Client: The target is a Streptococcus SMI1 / KNR4 family protein: MEQDIFGFEFPSFYHQFLLEWDEVDPYEIGDSGICLYAKEDLLERNETYQIEVDEPDFFMIGQEGDLAYFIKKNADDCIYENDLGALGSLEMQKVAATVYDFIDKVLEKRL

The starting nanobody is: EVQLVESGGGVVQPGGSLRLSCAASGFTISDALLYWYRQAAGIERELIASIFSALLIKYVKSVKGRFTISRDNSENTMYLQMNSLRAEDTGLYYCATFGEDPDTGEAFFHWGQGTLVTVSS

This is the structural model for those sequences.
Amino acid sequence: MEQDIFGFEFPSFYHQFLLEWDEVDPYEIGDSGICLYAKEDLLERNETYQIEVDEPDFFMIGQEGDLAYFIKKNADDCIYENDLGALGSLEMQKVAATVYDFIDKVLEKRL
Amino acid sequence: EVQLVESGGGVVQPGGSLRLSCAASGFTISDALLYWYRQAAGIERELIASIFSALLIKYVKSVKGRFTISRDNSENTMYLQMNSLRAEDTGLYYCATFGEDPDTGEAFFHWGQGTLVTVSS
């Protein structure tokens, strides 16, 4: 289960998204440049960017260059945004109610 | 109470078309995760299409290009337009929704009761 592998349970809608996108490749959101990591890459990506050190209450799930996207541990289904260069300094910004809402908003804005 | 009621199934010849409806009550479909599944005899239910919005729609390969999922938020109803039907499309068709119980916070799928589609020559 997620607790055994990741140290927390994923929010329900993000868990559902990972069940539906059960691919080895990251999920690319249209032509936006934003990708959501494949489940198997999540631990390595969070280790590489040292998220547990800088933002222990969050877990990184995707990015567009230096702009990163997160879920909040043990909180809600929302998607949060922060610049990778500002982790630990600037407050996380809530940008969507669920991962599905996030994807839909990105597709609408990038059209 | 969340309810999903499918309709529009029937008997059709190969190459024919049917339009399935899924009427929702007890929740608003506009922001919901909605699905069509089908089940042939002796086989597990298979996901065939999903919709979150007009821009976020997915199909399995076996129906892509032949089936179209859509919804009408004003009627609180989801649709599946099935064209170029084949004998292997025969089965019981279910709509479903994914959500969280507002009272308990637990994740769930709600299923309809199904509507039968028979494609026979």

Consultant: Every structure and binding effect here is a computer prediction, not a measurement.

Client: What does L33M/K58R do? Binder Leu33 rests against target Phe13 and Tyr100, while Lys58 grazes target Glu20 and Trp21.

Consultant: Predicted binding is much weaker, so the starting design remains the running best. No reliable pose emerges to show which edit is responsible.

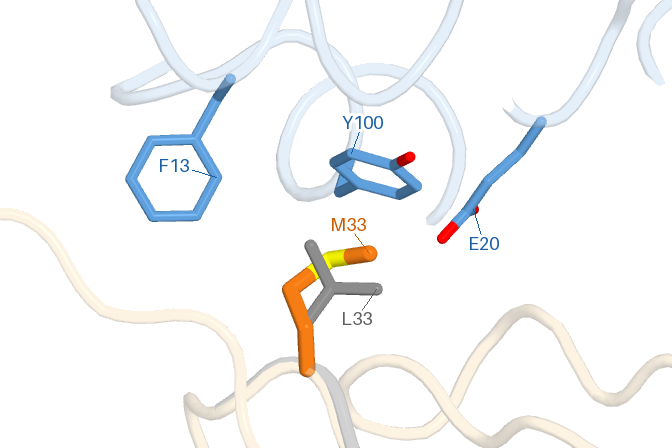
L33M overlaid on the earlier pose, with the old side chain gray, the new one orange, and target Phe13, Glu20 and Tyr100 blue. The close-ups each come from a single predicted structure, whose polar contacts are dashed; the text follows the consensus of the predictions, so the two can differ.

Client: And F52Y/F98L? Binder Phe52 touches target Tyr100, Asp101 and Asp104, and Phe98 meets target Ser12, Phe13 and Gln16.

Consultant: This design comes out ahead in the prediction, and both edits carry forward. Tyr52 keeps the same partners, Leu98 retains Phe13 and Gln16, and binder Leu56 and Ala107 gain contacts. The smaller leucine may let the loops settle closer, though either edit could be responsible.

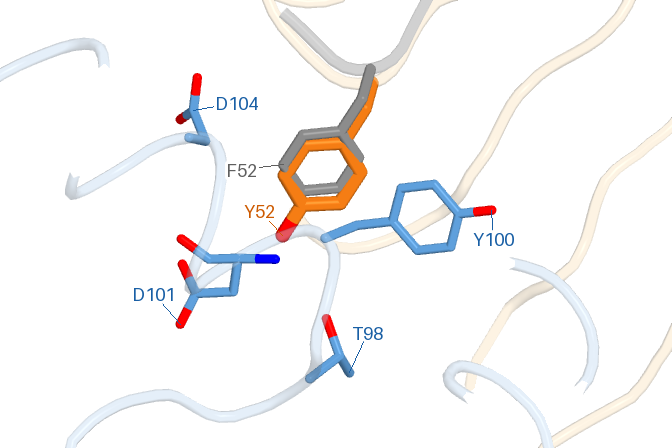
F52Y beside target Tyr100, Asp101 and Asp104.

Client: What about L98Q, in CDR3, where leucine lies against target Phe13 and Gln16?

Consultant: It is predicted to weaken binding sharply. The binder cannot be placed with confidence, perhaps because a polar amide makes a poor cover for Phe13.

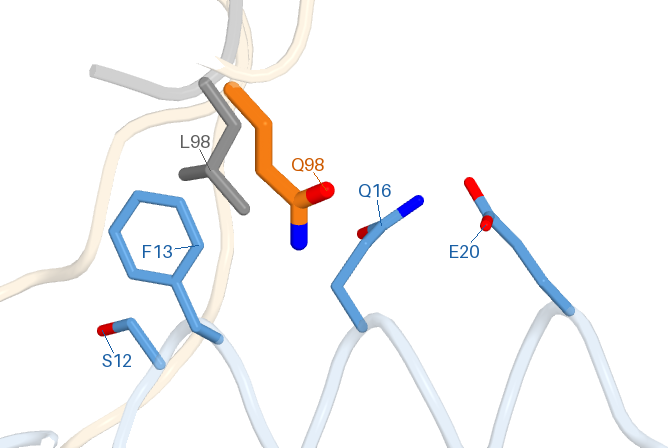
L98Q overlaid on the earlier pose, near target Phe13 and Gln16.

Client: How does Y52L/L55R fare? In CDR2, Tyr52 contacts target Tyr100, Asp101 and Asp104, and Leu55 contacts target Leu107 and Glu108.

Consultant: Predicted affinity is lower. Arg55 keeps those partners and adds a backbone hydrogen bond to Asp104, but Leu52 trades both aspartates for target Glu20. Losing the broad ring may outweigh the gain.

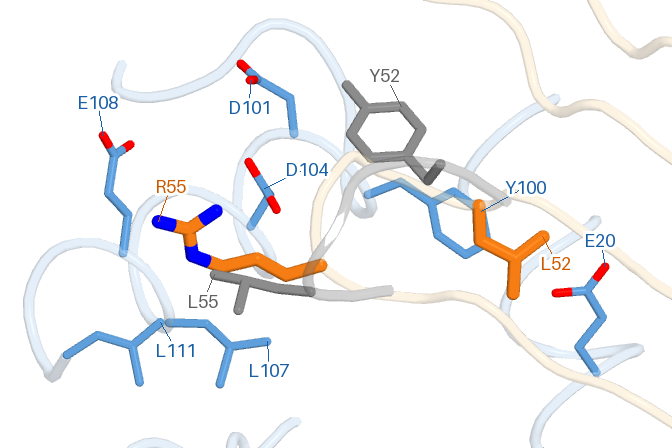
Y52L/L55R with target Glu20, Tyr100, Asp104 and Glu108.

Client: And S53K/E100I? Binder Ser53 hydrogen-bonds to target Asp104, while binder Glu100 touches target Phe13 near the similarly charged Asp77.

Consultant: The pair is predicted to bind far worse. Lys53 forms a salt bridge with Asp104 and Ile100 keeps Phe13, but binder Tyr35, Tyr52 and Leu55 lose contacts. The long lysine may displace its neighbours.

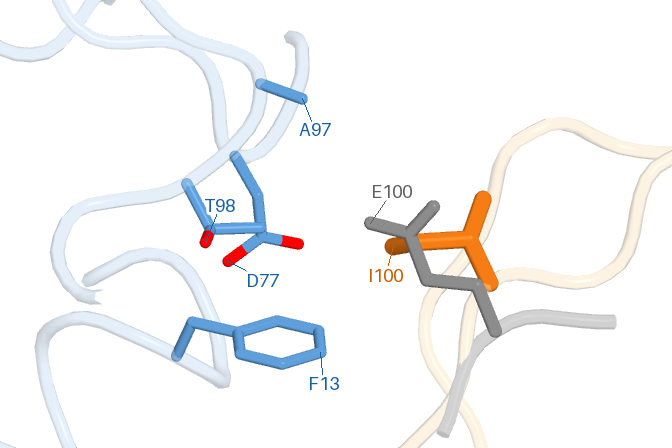
E100I near target Phe13 and Asp77.

Client: What happens with Y35F/Y52R? Binder Tyr35 hydrogen-bonds to target Gln16 and Glu20, and Tyr52 lies on target Tyr100, Asp101 and Asp104.

Consultant: It falls far behind in the prediction, with no dependable pose. Removing the hydroxyl at 35, the ring at 52, or both could explain that.

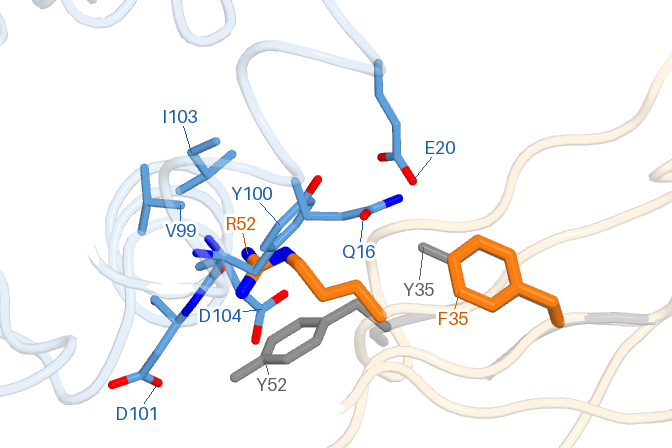
Y35F/Y52R overlaid on the earlier pose, with target Gln16, Glu20 and Tyr100.

Client: And E100L alone, replacing the binder glutamate beside target Phe13 and Asp77?

Consultant: Predicted affinity is higher, making this the running best. Leu100 still touches Phe13, so the likely benefit is keeping that contact while removing the repulsion from Asp77.

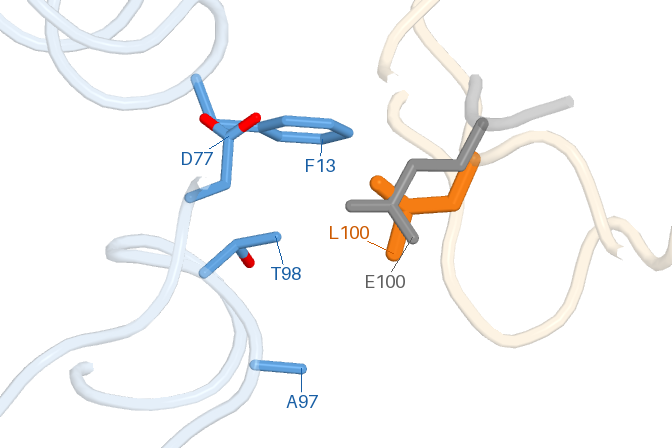
E100L near target Phe13 and Asp77.

Client: What of S53N/L98W? Binder Ser53 bonds to target Asp104, and Leu98 now meets target Ser12, Phe13 and Gln16.

Consultant: Predicted binding is far weaker. Both new residues keep those partners, yet binder Leu55 and Leu56 lose contacts along the Asp104 helix. Extra bulk at either position may shift CDR2.

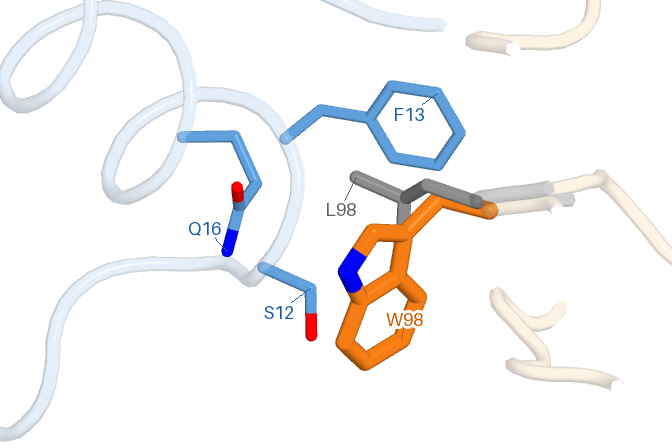
L98W against target Ser12, Phe13 and Gln16.

Client: And Y35W/Y52Q? Binder Tyr35 hydrogen-bonds to target Gln16, while Tyr52 covers target Tyr100, Asp101 and Asp104.

Consultant: This is predicted to bind worse. Trp35 touches Gln16 without the hydrogen bond. Gln52 keeps Tyr100 and bonds to target Glu20, but leaves the aspartates. The CDR2 leucines also lose contacts, suggesting a looser fit.

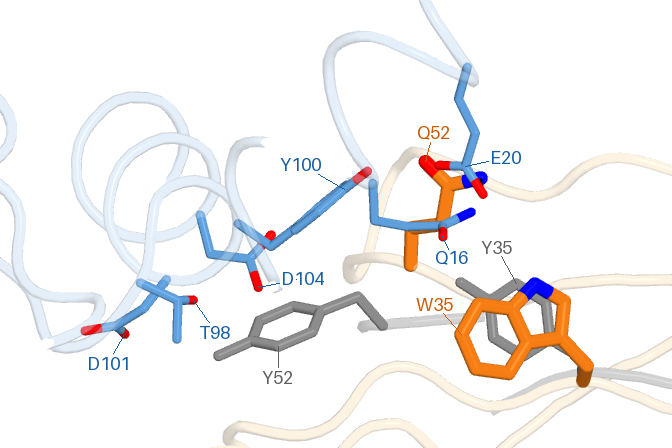
Y35W/Y52Q with target Gln16, Glu20 and Tyr100.

Client: How about Y52H/G99I? Binder Tyr52 has those same partners, and Gly99 only brushes target Phe13.

Consultant: Predicted affinity is much lower, and the pose is uncertain. Histidine may cover the helix less well, or isoleucine may restrict CDR3, but there are no contacts to judge by.

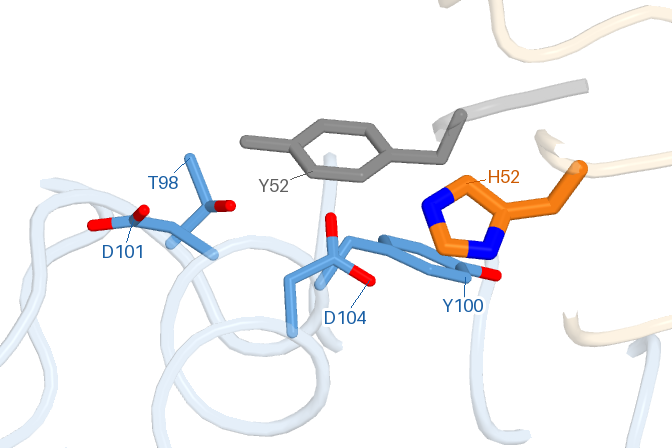
Y52H overlaid on the earlier pose, beside target Tyr100, Asp101 and Asp104.

Client: And L55F/L100W? Binder Leu55 touches target Leu107 and Glu108, and binder Leu100 touches target Phe13.

Consultant: Together they are predicted to weaken binding greatly. Phe55 keeps its partners, whereas Trp100 leaves Phe13 for target Asp77. Exchanging a hydrophobic neighbour for a charged one may contribute.

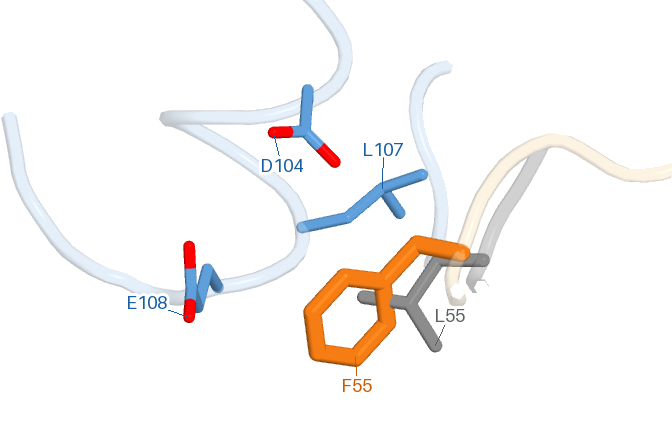
L55F beside target Leu107 and Glu108.

Client: What does A107Y do? This CDR3 alanine sits against target Phe13.

Consultant: It comes out far behind in the prediction. Tyr107 reaches target Ser12, Phe13 and Asp77, but binder Leu100 loses Phe13, probably crowded out by the ring.

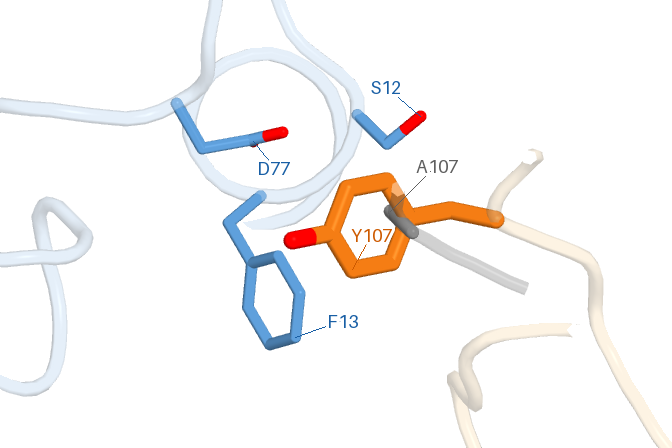
A107Y with target Ser12, Phe13 and Asp77.

Client: And L55G, at the binder leucine facing target Leu107 and Glu108?

Consultant: Predicted binding is much weaker. Glycine scarcely reaches Leu107, suggesting that the side chain's packing matters. It may also make the loop too flexible.

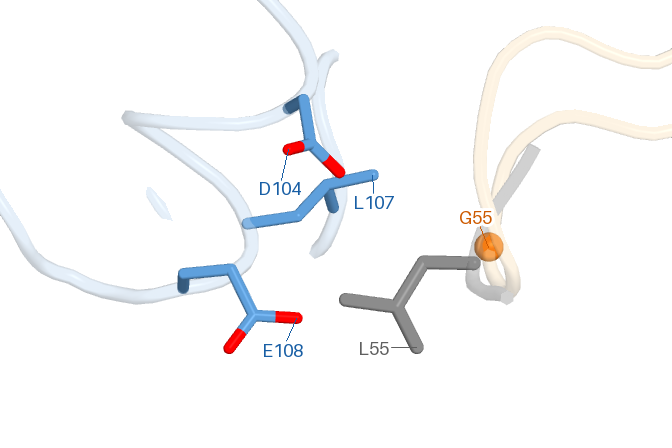
L55G near target Leu107 and Glu108.

Client: What about L33W, in CDR1, where leucine contacts target Phe13 and Tyr100?

Consultant: The design is predicted to bind far worse. Trp33 adds target Gln16 and Glu20, but binder Tyr52 loses both aspartates and Ser53 loses its hydrogen bond. The large ring seems to wedge CDR2 away.

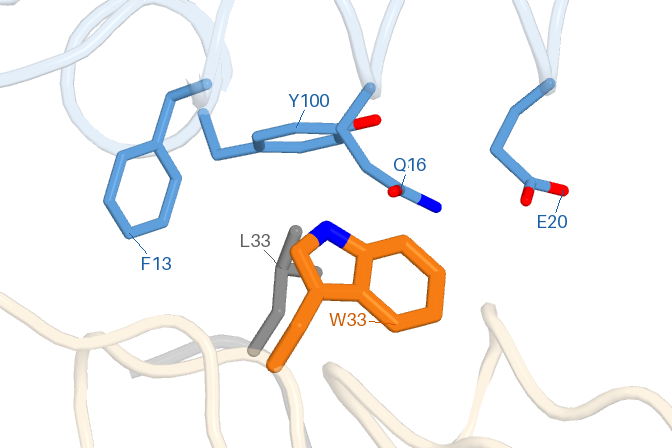
L33W among target Phe13, Gln16, Glu20 and Tyr100.

Client: And S53T/L56R? Binder Ser53 bonds to target Asp104, and Leu56 lies against target Ile103, Asp104 and Leu107.

Consultant: Predicted affinity is far lower. Arg56 turns to target Tyr100, with a salt bridge to Glu20 and a hydrogen bond to Tyr27. Thr53 hardly reaches Asp104, and binder Leu55 loses its partners. The new polar links apparently cannot replace CDR2's hold on the helix.

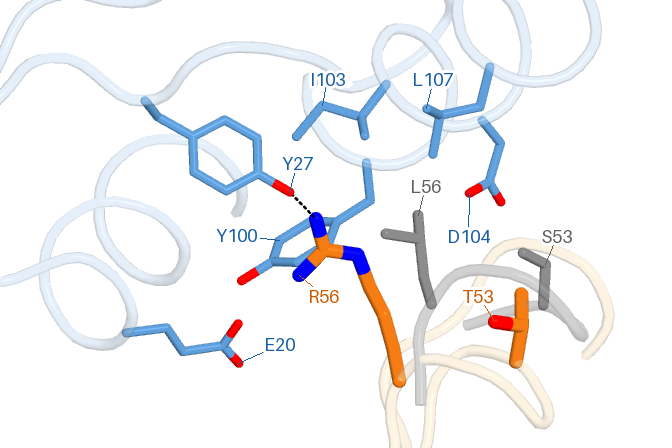
S53T/L56R with target Glu20, Tyr27 and Asp104.

Client: How does Y35R/G99H fare? Binder Tyr35 hydrogen-bonds to target Gln16, and Gly99 grazes target Phe13.

Consultant: It is predicted to strengthen binding and becomes the running best. Arg35 bonds to Gln16's side chain and backbone and forms a salt bridge with target Glu20, while His99 makes little contact. That points to the charge pairing, although the edits are not tested separately.

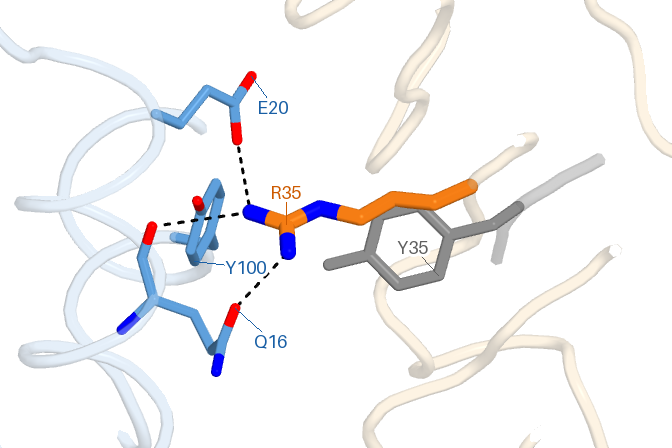
Y35R beside target Gln16 and Glu20.

Client: And S53V/H99W? Binder Ser53 bonds to target Asp104, while His99 skims target Phe13.

Consultant: Predicted binding is far weaker. Trp99 stays peripheral, Val53 touches Asp104 without a hydrogen bond, and binder Tyr52, Leu56 and Leu100 lose contacts. The missing hydroxyl is a plausible cause.

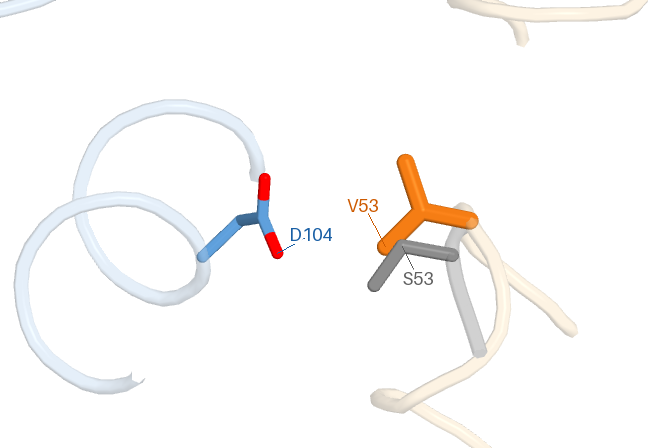
S53V beside target Asp104.

Client: Which design is best overall?

Consultant: The one carrying Y35R/F52Y/F98L/G99H/E100L, which is predicted to bind far better than the start: EVQLVESGGGVVQPGGSLRLSCAASGFTISDALLRWYRQAAGIERELIASIYSALLIKYVKSVKGRFTISRDNSENTMYLQMNSLRAEDTGLYYCATLHLDPDTGEAFFHWGQGTLVTVSS

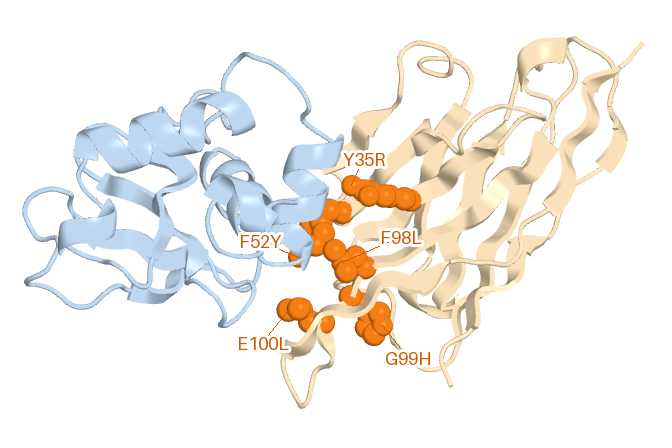
The final complex, with the target pale blue, the binder pale orange and the changed side chains as orange spheres.

Client: So what does this target want from a binder?

Consultant: Along the target helix from Tyr100 to Glu108, the predictions favor a CDR2 with an aromatic tyrosine at 52, a small hydrogen-bonding serine at 53, and leucines at 55 and 56. Facing target Gln16 and Glu20, they favor a positively charged hydrogen-bond donor, arginine, at binder position 35. Around target Phe13 and Tyr100, they favor modest hydrophobic side chains: binder Leu33, Leu98, Leu100 and Ala107.

They disfavor a negative charge near target Asp77 and, on the binder, glutamine at 98, glycine at 55, and large rings at 33 or 107. The preferences at 35, 52, 53 and 56 are less certain because they rest on paired edits. Overall, the predictions favor preserving CDR2's packing over gaining a salt bridge or extra contact at its expense.